Researcher: A histidine of the target, bacterial peptide deformylase, lines the pocket where the tail of this 91-residue minibinder sits.

The target sequence is: MEKVEDKQPEGRAEGKILRITKHGEKVLRQRCKTVPFEQITKLLPEILEDMWATMRAANGVGLAAPQIGLPLRLAVIDVKPGGKSKRWVLINPEIVEKSGAEESEEGCLSIPGLYAKLRRSSRVKVKALNEHGLPVEITGLGLFARALQHETDHLNGKLFVDRLPLLMRWKASRIIRQLKKNWT

The starting binder is: PPDYSGETIEERRQRLLEAYRAIMAGVPGYSPDNANDAAEDDEYYEYSDENDPDDYRVFDAATGNQYKYHPDEQGNPYLTLDRDKKQLYTY

Predicted structure:
């Protein structure tokens, strides 16, 4: 029963489940620079396969490249509206409009075990490139809007706990210190 | 084309990182040291009661249990099992 994650045959492109970086690791605090699509196009399929596999194995609805150790301005989202998968690839995303507000529990794959109520805009508009390097303009609502904001924060070196009021951030730090004892 | 079929998970991660760094070394203005670039974004939301037990949840993936976190003003926080499990999303 060894090496369940190891891929075998050449010709089958399956992503590897990578380690998810955790709170305290430096890459999560980096502002990712805009990535030139033409320079990453050959590397992108392998990165995306790994990001999708990693996100799915951790039961996440989004993942940013810094969470697999790459300070690349790239994120993936699949919030499964109506239970059906809809995969979004976002290269160089920029939130260009925000409106509305919604409060809900939010957690992060890089802070396992902690969830907090966080007020986010309930509607955002995002400009990005898709996996083919083509411009897209996406309007996100509700859960999708939250995912877009959360993943964009990662690309700017921000974690969701940074958005909490100061006293709550201090309390979250104490919870995180305890949770870290069991992180893998 | 190179054969990566025997590579471990950590070797793959390192290979992807090195490939990324090589690409970015050719990008004008790129600096690999930007840890402080995530400096102040003062946008945050005020809550009416920061000691509300519903503000924090702790999830135990091994059991599936959700707990409400009770921040104690005297420094002795505690958890209570929340049988009213909420749908939680992780990003």

What are the comparisons based on?

Modeller: Every complex is a computed model, and each effect on binding is inferred from how its interface scores, with nothing measured.

Researcher: The first trial makes R12S and D41T in the binder. R12, in helix 1, rests against target K16 and forms salt bridges with target E46 and D50, while loop residue D41 pairs with target R163. What happens?

Modeller: Predicted affinity decreases, so the starting design stays. S12 keeps only the K16 contact, and T41 just grazes R163. The lost salt bridges are the likely cause, though the cost cannot be divided between the two changes.

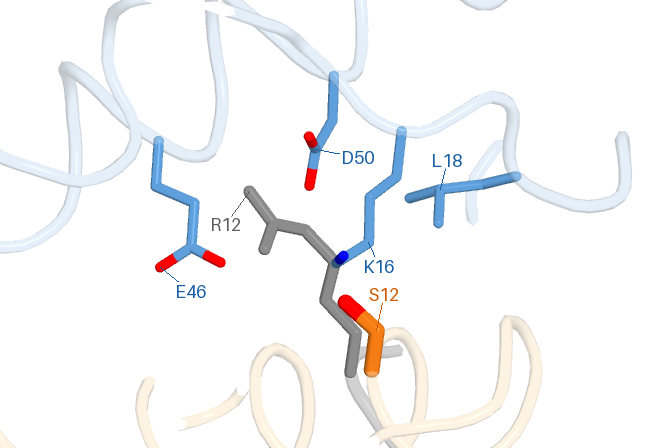
R12S beside target K16, L18, E46 and D50, with the old side chain gray, the new one orange and target residues blue. Dashes in these pictures mark polar contacts in a single prediction; the description keeps to bonds found in a majority of the models.

Researcher: What about E43L? This loop glutamate forms salt bridges with target K98 and R163, plus a backbone hydrogen bond to R163.

Modeller: It is inferior by the score and is dropped. L43 cannot be placed reliably, so its contacts are unknown. A hydrocarbon side chain is plausibly a poor partner for that positively charged patch.

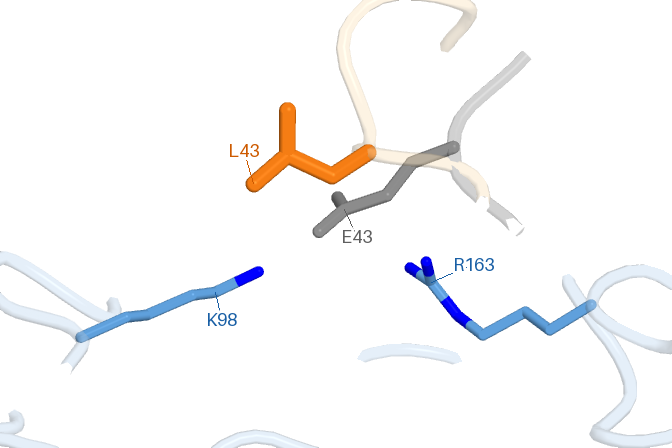
E43L with target K98 and R163.

Researcher: And D37E, where the loop aspartate lies against target R31?

Modeller: Predicted affinity is about the same, and D37 stays. The longer E37 only brushes target R29 and R31, apparently without putting its charge to much use.

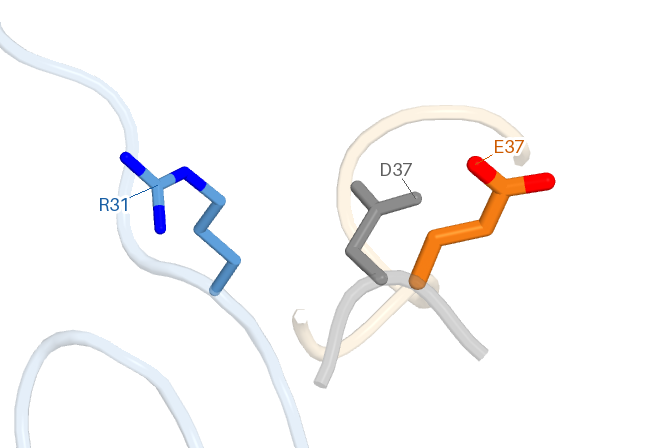
D37E with target R31.

Researcher: S5Y changes a loop serine that has no lasting contact with the target. How does it fare?

Modeller: It is roughly level by the score and is not kept. Tyrosine finds no stable partner either, which probably leaves its larger surface unused.

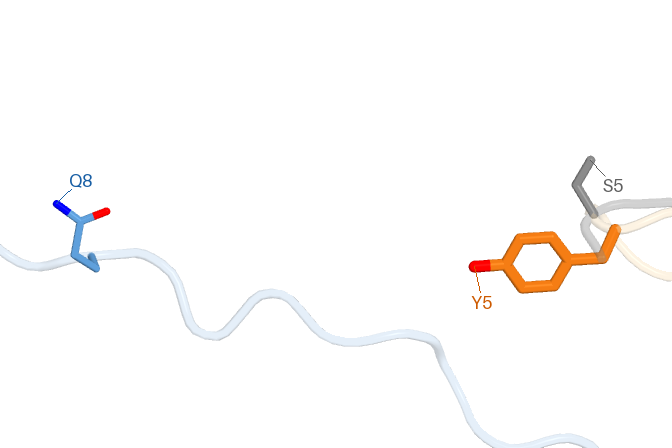
S5Y with target Q8.

Researcher: Next is D55N, just before strand 1. The aspartate makes a backbone-to-backbone hydrogen bond with target K117 and leans on target M168.

Modeller: This is expected to enhance affinity, and it becomes the best design so far. N55 keeps both contacts. Elsewhere, binder D42 gains a salt bridge with target K158, while some contacts go, including the backbone bond from binder Y89 to target G107. The local contacts do not explain the gain. Perhaps a neutral amide of similar shape sits more comfortably against methionine, in a stretch of binder already rich in acids.

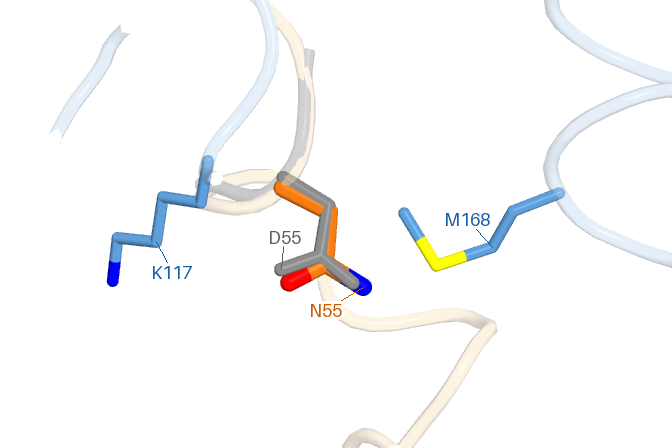
D55N with target K117 and M168.

Researcher: On that design, what do E43Y and Y89E do together? E43 now only skims target R163, and Y89, in the tail, lies against target V61 and L143.

Modeller: Predicted affinity decreases sharply, and both are discarded. Neither new residue has a dependable modelled position. Replacing an aromatic ring with a charge beside valine and leucine is probably costly, but the earlier loss with E43L cautions against blaming Y89E alone.

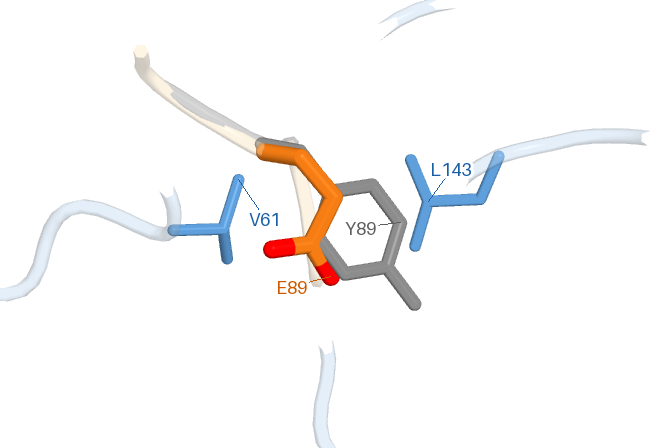
Y89E with target V61 and L143.

Researcher: How about A19W, where the helix 1 alanine touches target L43?

Modeller: Little change in affinity is expected, so alanine stays. W19 still touches L43. Binder M24 gains contact with target K33, but binder L16 and I23 each lose a contact, and the salt bridge from binder D42 goes. The extra bulk seems to rearrange the packing without improving it.

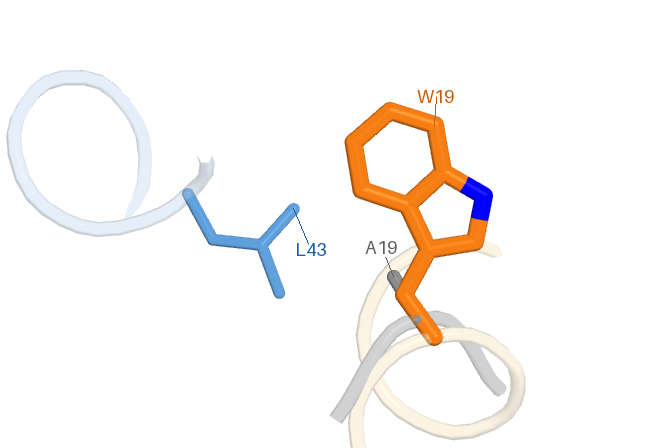
A19W with target L43.

Researcher: And A38L? That loop alanine now makes only glancing contact with target N156.

Modeller: It is comparable by the score and is left out. L38 has no persistent target contact, so its added hydrophobic surface presumably has nothing to bury against.

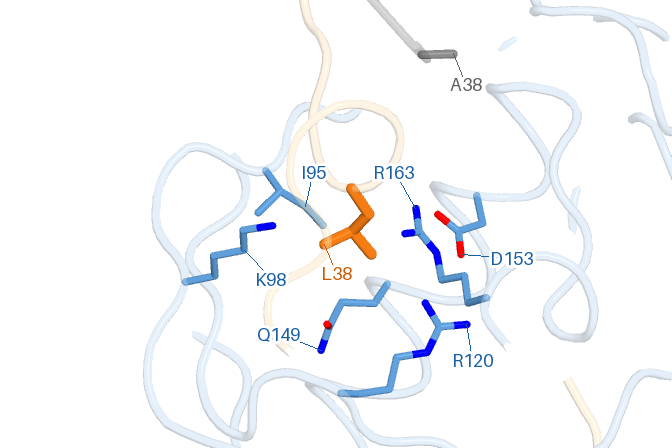
A38L, with the old binder overlaid on the new pose, and target I95, K98, R120, Q149, D153 and R163.

Researcher: The next trial combines Y56D and L88K. Y56, in strand 1, nestles among target A116, M168, A172 and I175 and hydrogen bonds to the M168 backbone. L88, in the tail, touches target E105 and Y115.

Modeller: The pair is expected to reduce affinity greatly, and neither is kept. D56 forms a salt bridge with target K171 but loses the tyrosine's packing and hydrogen bond. K88 keeps both neighbours and adds a salt bridge with E105. Binder Y47 and E50 also lose some packing. Although the changes are not separated, the likeliest reading is that new charge pairs cannot make up for pulling a ring out of a hydrophobic cleft.

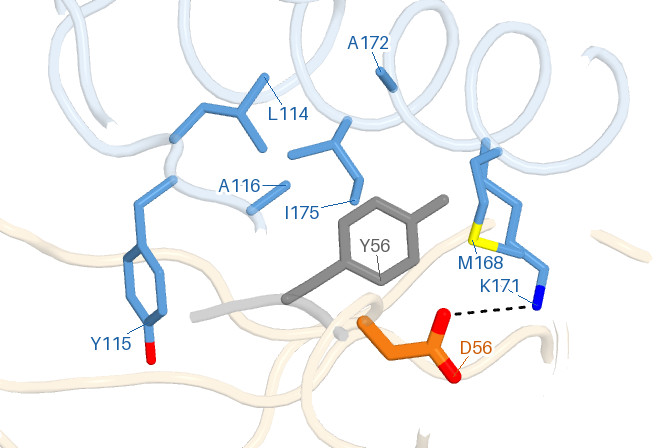
Y56D with target residues including A116, M168, K171, A172 and I175.

Researcher: What of R13Q with P71F? R13, in helix 1, sits near the like charge of target R19, and the binder's P71, in strand 2, touches target K171.

Modeller: Predicted affinity increases, and both join D55N in the best design so far. Q13 fits against target L18 and R19 and hydrogen bonds to the backbones of target R19 and I68. F71 spans target K171, R174 and I175. Elsewhere, binder D52 pairs with target K117, binder G75 makes a backbone hydrogen bond to R174, and binder Y89 regains its bond to target G107. Relief of repulsion and broader packing may both help, but neither change is tested alone.

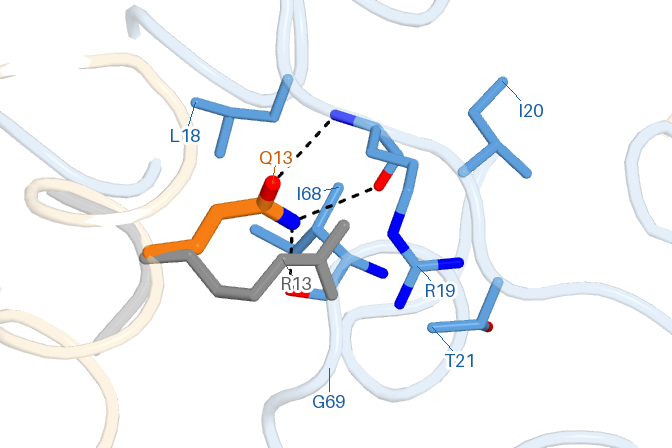
R13Q with target L18, R19, I20, T21, I68 and G69.

Researcher: Y91F changes the binder's terminal residue. Its ring sits among target V61, E106, L143, R146, A147 and H150, the pocket histidine, and its backbone bonds to those of target G107 and L109. What follows?

Modeller: Predicted affinity holds about steady, and tyrosine is retained. F91 preserves all those contacts and adds a backbone hydrogen bond to H150. This suggests that the ring and backbone do the work, with little help from the hydroxyl.

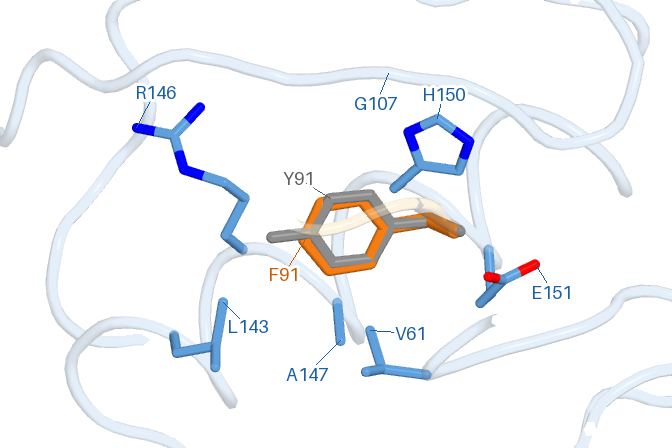
Y91F with target V61, G107, L143, R146, A147, H150 and E151.

Researcher: And Y69V, where the strand 2 tyrosine rests on target I175?

Modeller: That variant is superior by the score and becomes the best design so far. V69 still touches I175. In strand 3, binder N76 gains a hydrogen bond to target R174, and binder P77 settles against R174 and I175. Meanwhile binder F71 loses contact with R174, and binder R57 loses its salt bridge with target E105. The smaller side chain may let the neighbouring strand approach the target helix.

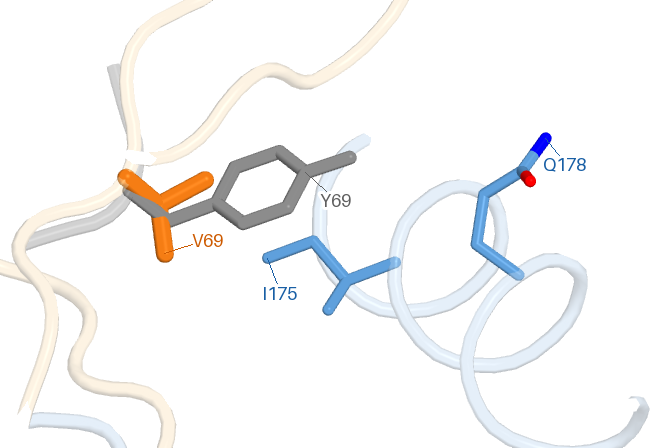
Y69V with target I175 and Q178.

Researcher: Next come D54G and F59N. Loop residue D54 lightly touches target E105 and K117. F59, in strand 1, lies against target Y115 and shares a backbone hydrogen bond with target G113.

Modeller: No real shift in affinity is expected, and neither is adopted. G54 still grazes K117, and N59 keeps both the backbone bond and the Y115 contact. Backbone pairing needs no aromatic ring, which may explain the tolerance.

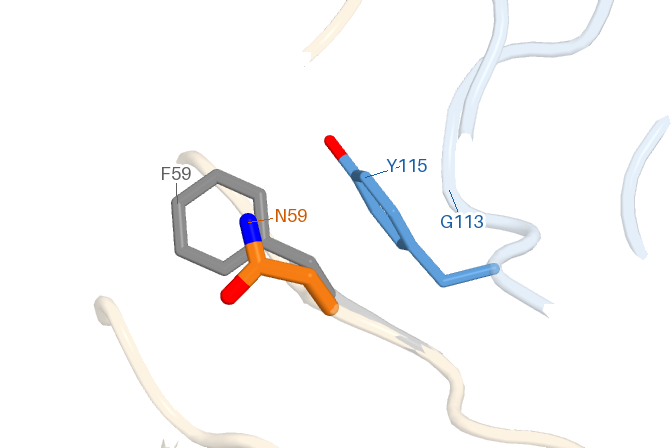
F59N with target G113 and Y115.

Researcher: What does Y44D do? This loop tyrosine now lies across target L164 and P165.

Modeller: The two designs are about even by the score, so Y44 remains. D44 has no stable contact with the target, which suggests that the ring's packing here contributes little.

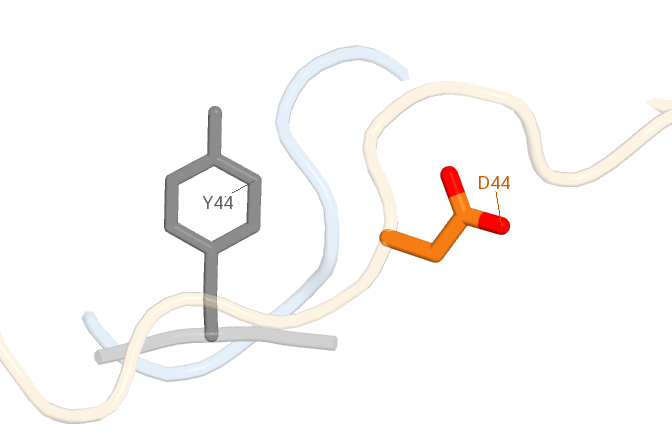
Y44D, with the old binder overlaid on the new pose and no target residue near enough to draw.

Researcher: How about Q74D with N76E? Loop residue Q74 just reaches target R174, and N76, in strand 3, hydrogen bonds to it.

Modeller: Predicted affinity is essentially unchanged, and the pair is set aside. D74 remains marginal, while E76 forms a salt bridge with R174. That charge pair may be worth no more than the hydrogen bond it replaces, given the cost of shedding water from charged groups.

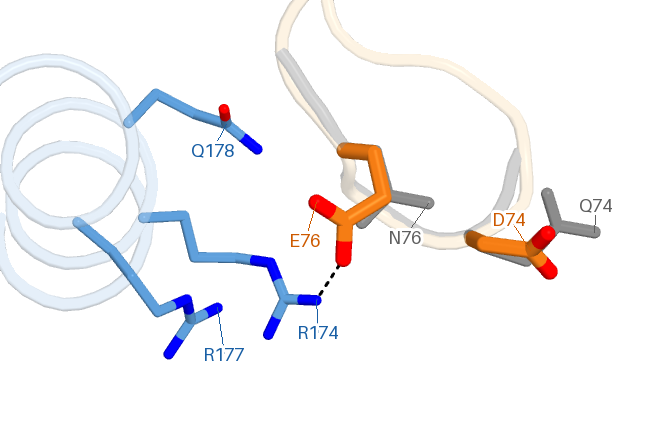
N76E and Q74D with target R174, R177 and Q178.

Researcher: Y91F comes up again, now on the design carrying V69, with the tyrosine making the same pocket contacts as before. What is the outcome here?

Modeller: It is again about equal by the score, and Y91 stays. Phenylalanine reproduces the packing and backbone bonds and again adds one to target H150, supporting the idea that either ring suits the pocket.

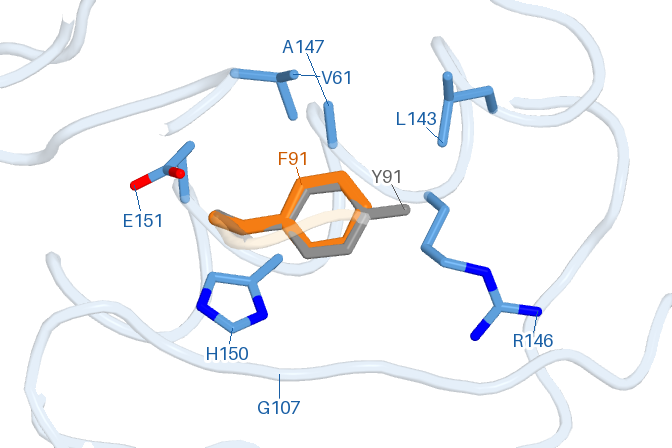
Y91F among target V61, G107, L143, R146, A147, H150 and E151.

Researcher: And A35N, at a loop alanine in faint contact with target Q30 and R31?

Modeller: Affinity is expected to stay much the same, and the change is not taken up. N35 merely brushes R31, so its amide seems to find no useful partner.

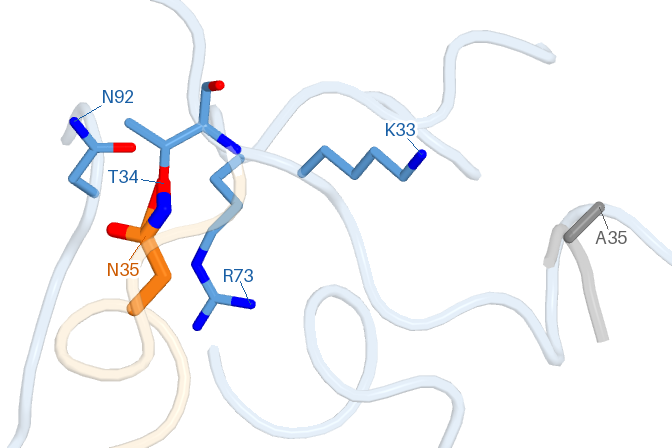
A35N, with the old binder overlaid on the new pose, and target K33, T34, R73 and N92.

Researcher: Which design ranks highest overall?

Modeller: The one carrying R13Q, D55N, Y69V and P71F. It is far superior to the start by the score, and its interface is predicted with confidence.

Its sequence is: PPDYSGETIEERQQRLLEAYRAIMAGVPGYSPDNANDAAEDDEYYEYSDENDPDNYRVFDAATGNQYKVHFDEQGNPYLTLDRDKKQLYTY

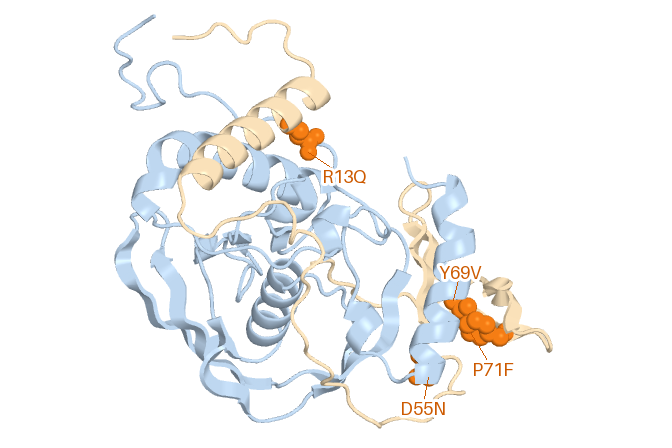
The whole final complex, with the target pale blue, the binder pale orange and the side chains that differ from the start as orange spheres.

Researcher: So what does this target want from a binder?

Modeller: The predictions favor aromatic rings at the main hydrophobic sites: tyrosine or phenylalanine at binder position 91 beside target H150, binder Y89 against target V61 and L143, and binder Y56 between target A116 and the helix bearing M168 and I175. Backbone pairing from binder positions 55, 57 and 59 to target K117, Y115 and G113 runs alongside, with asparagine preferred to aspartate at 55. Against target I175, they favor a compact valine at binder position 69, in a design that also has phenylalanine at 71.

Along binder helix 1, the favored design has arginine at 12 facing target E46 and D50, and neutral glutamine at 13 beside target R19. The predictions argue against acids at binder positions 56 and 89, against removing the salt bridges at 12 and 41, and against leucine or tyrosine in place of binder E43. Apart from E43L, those warnings rest on paired changes, as do the preferences at 13 and 71. Larger side chains at binder positions 5, 19, 35, 37 and 38 bring no predicted benefit.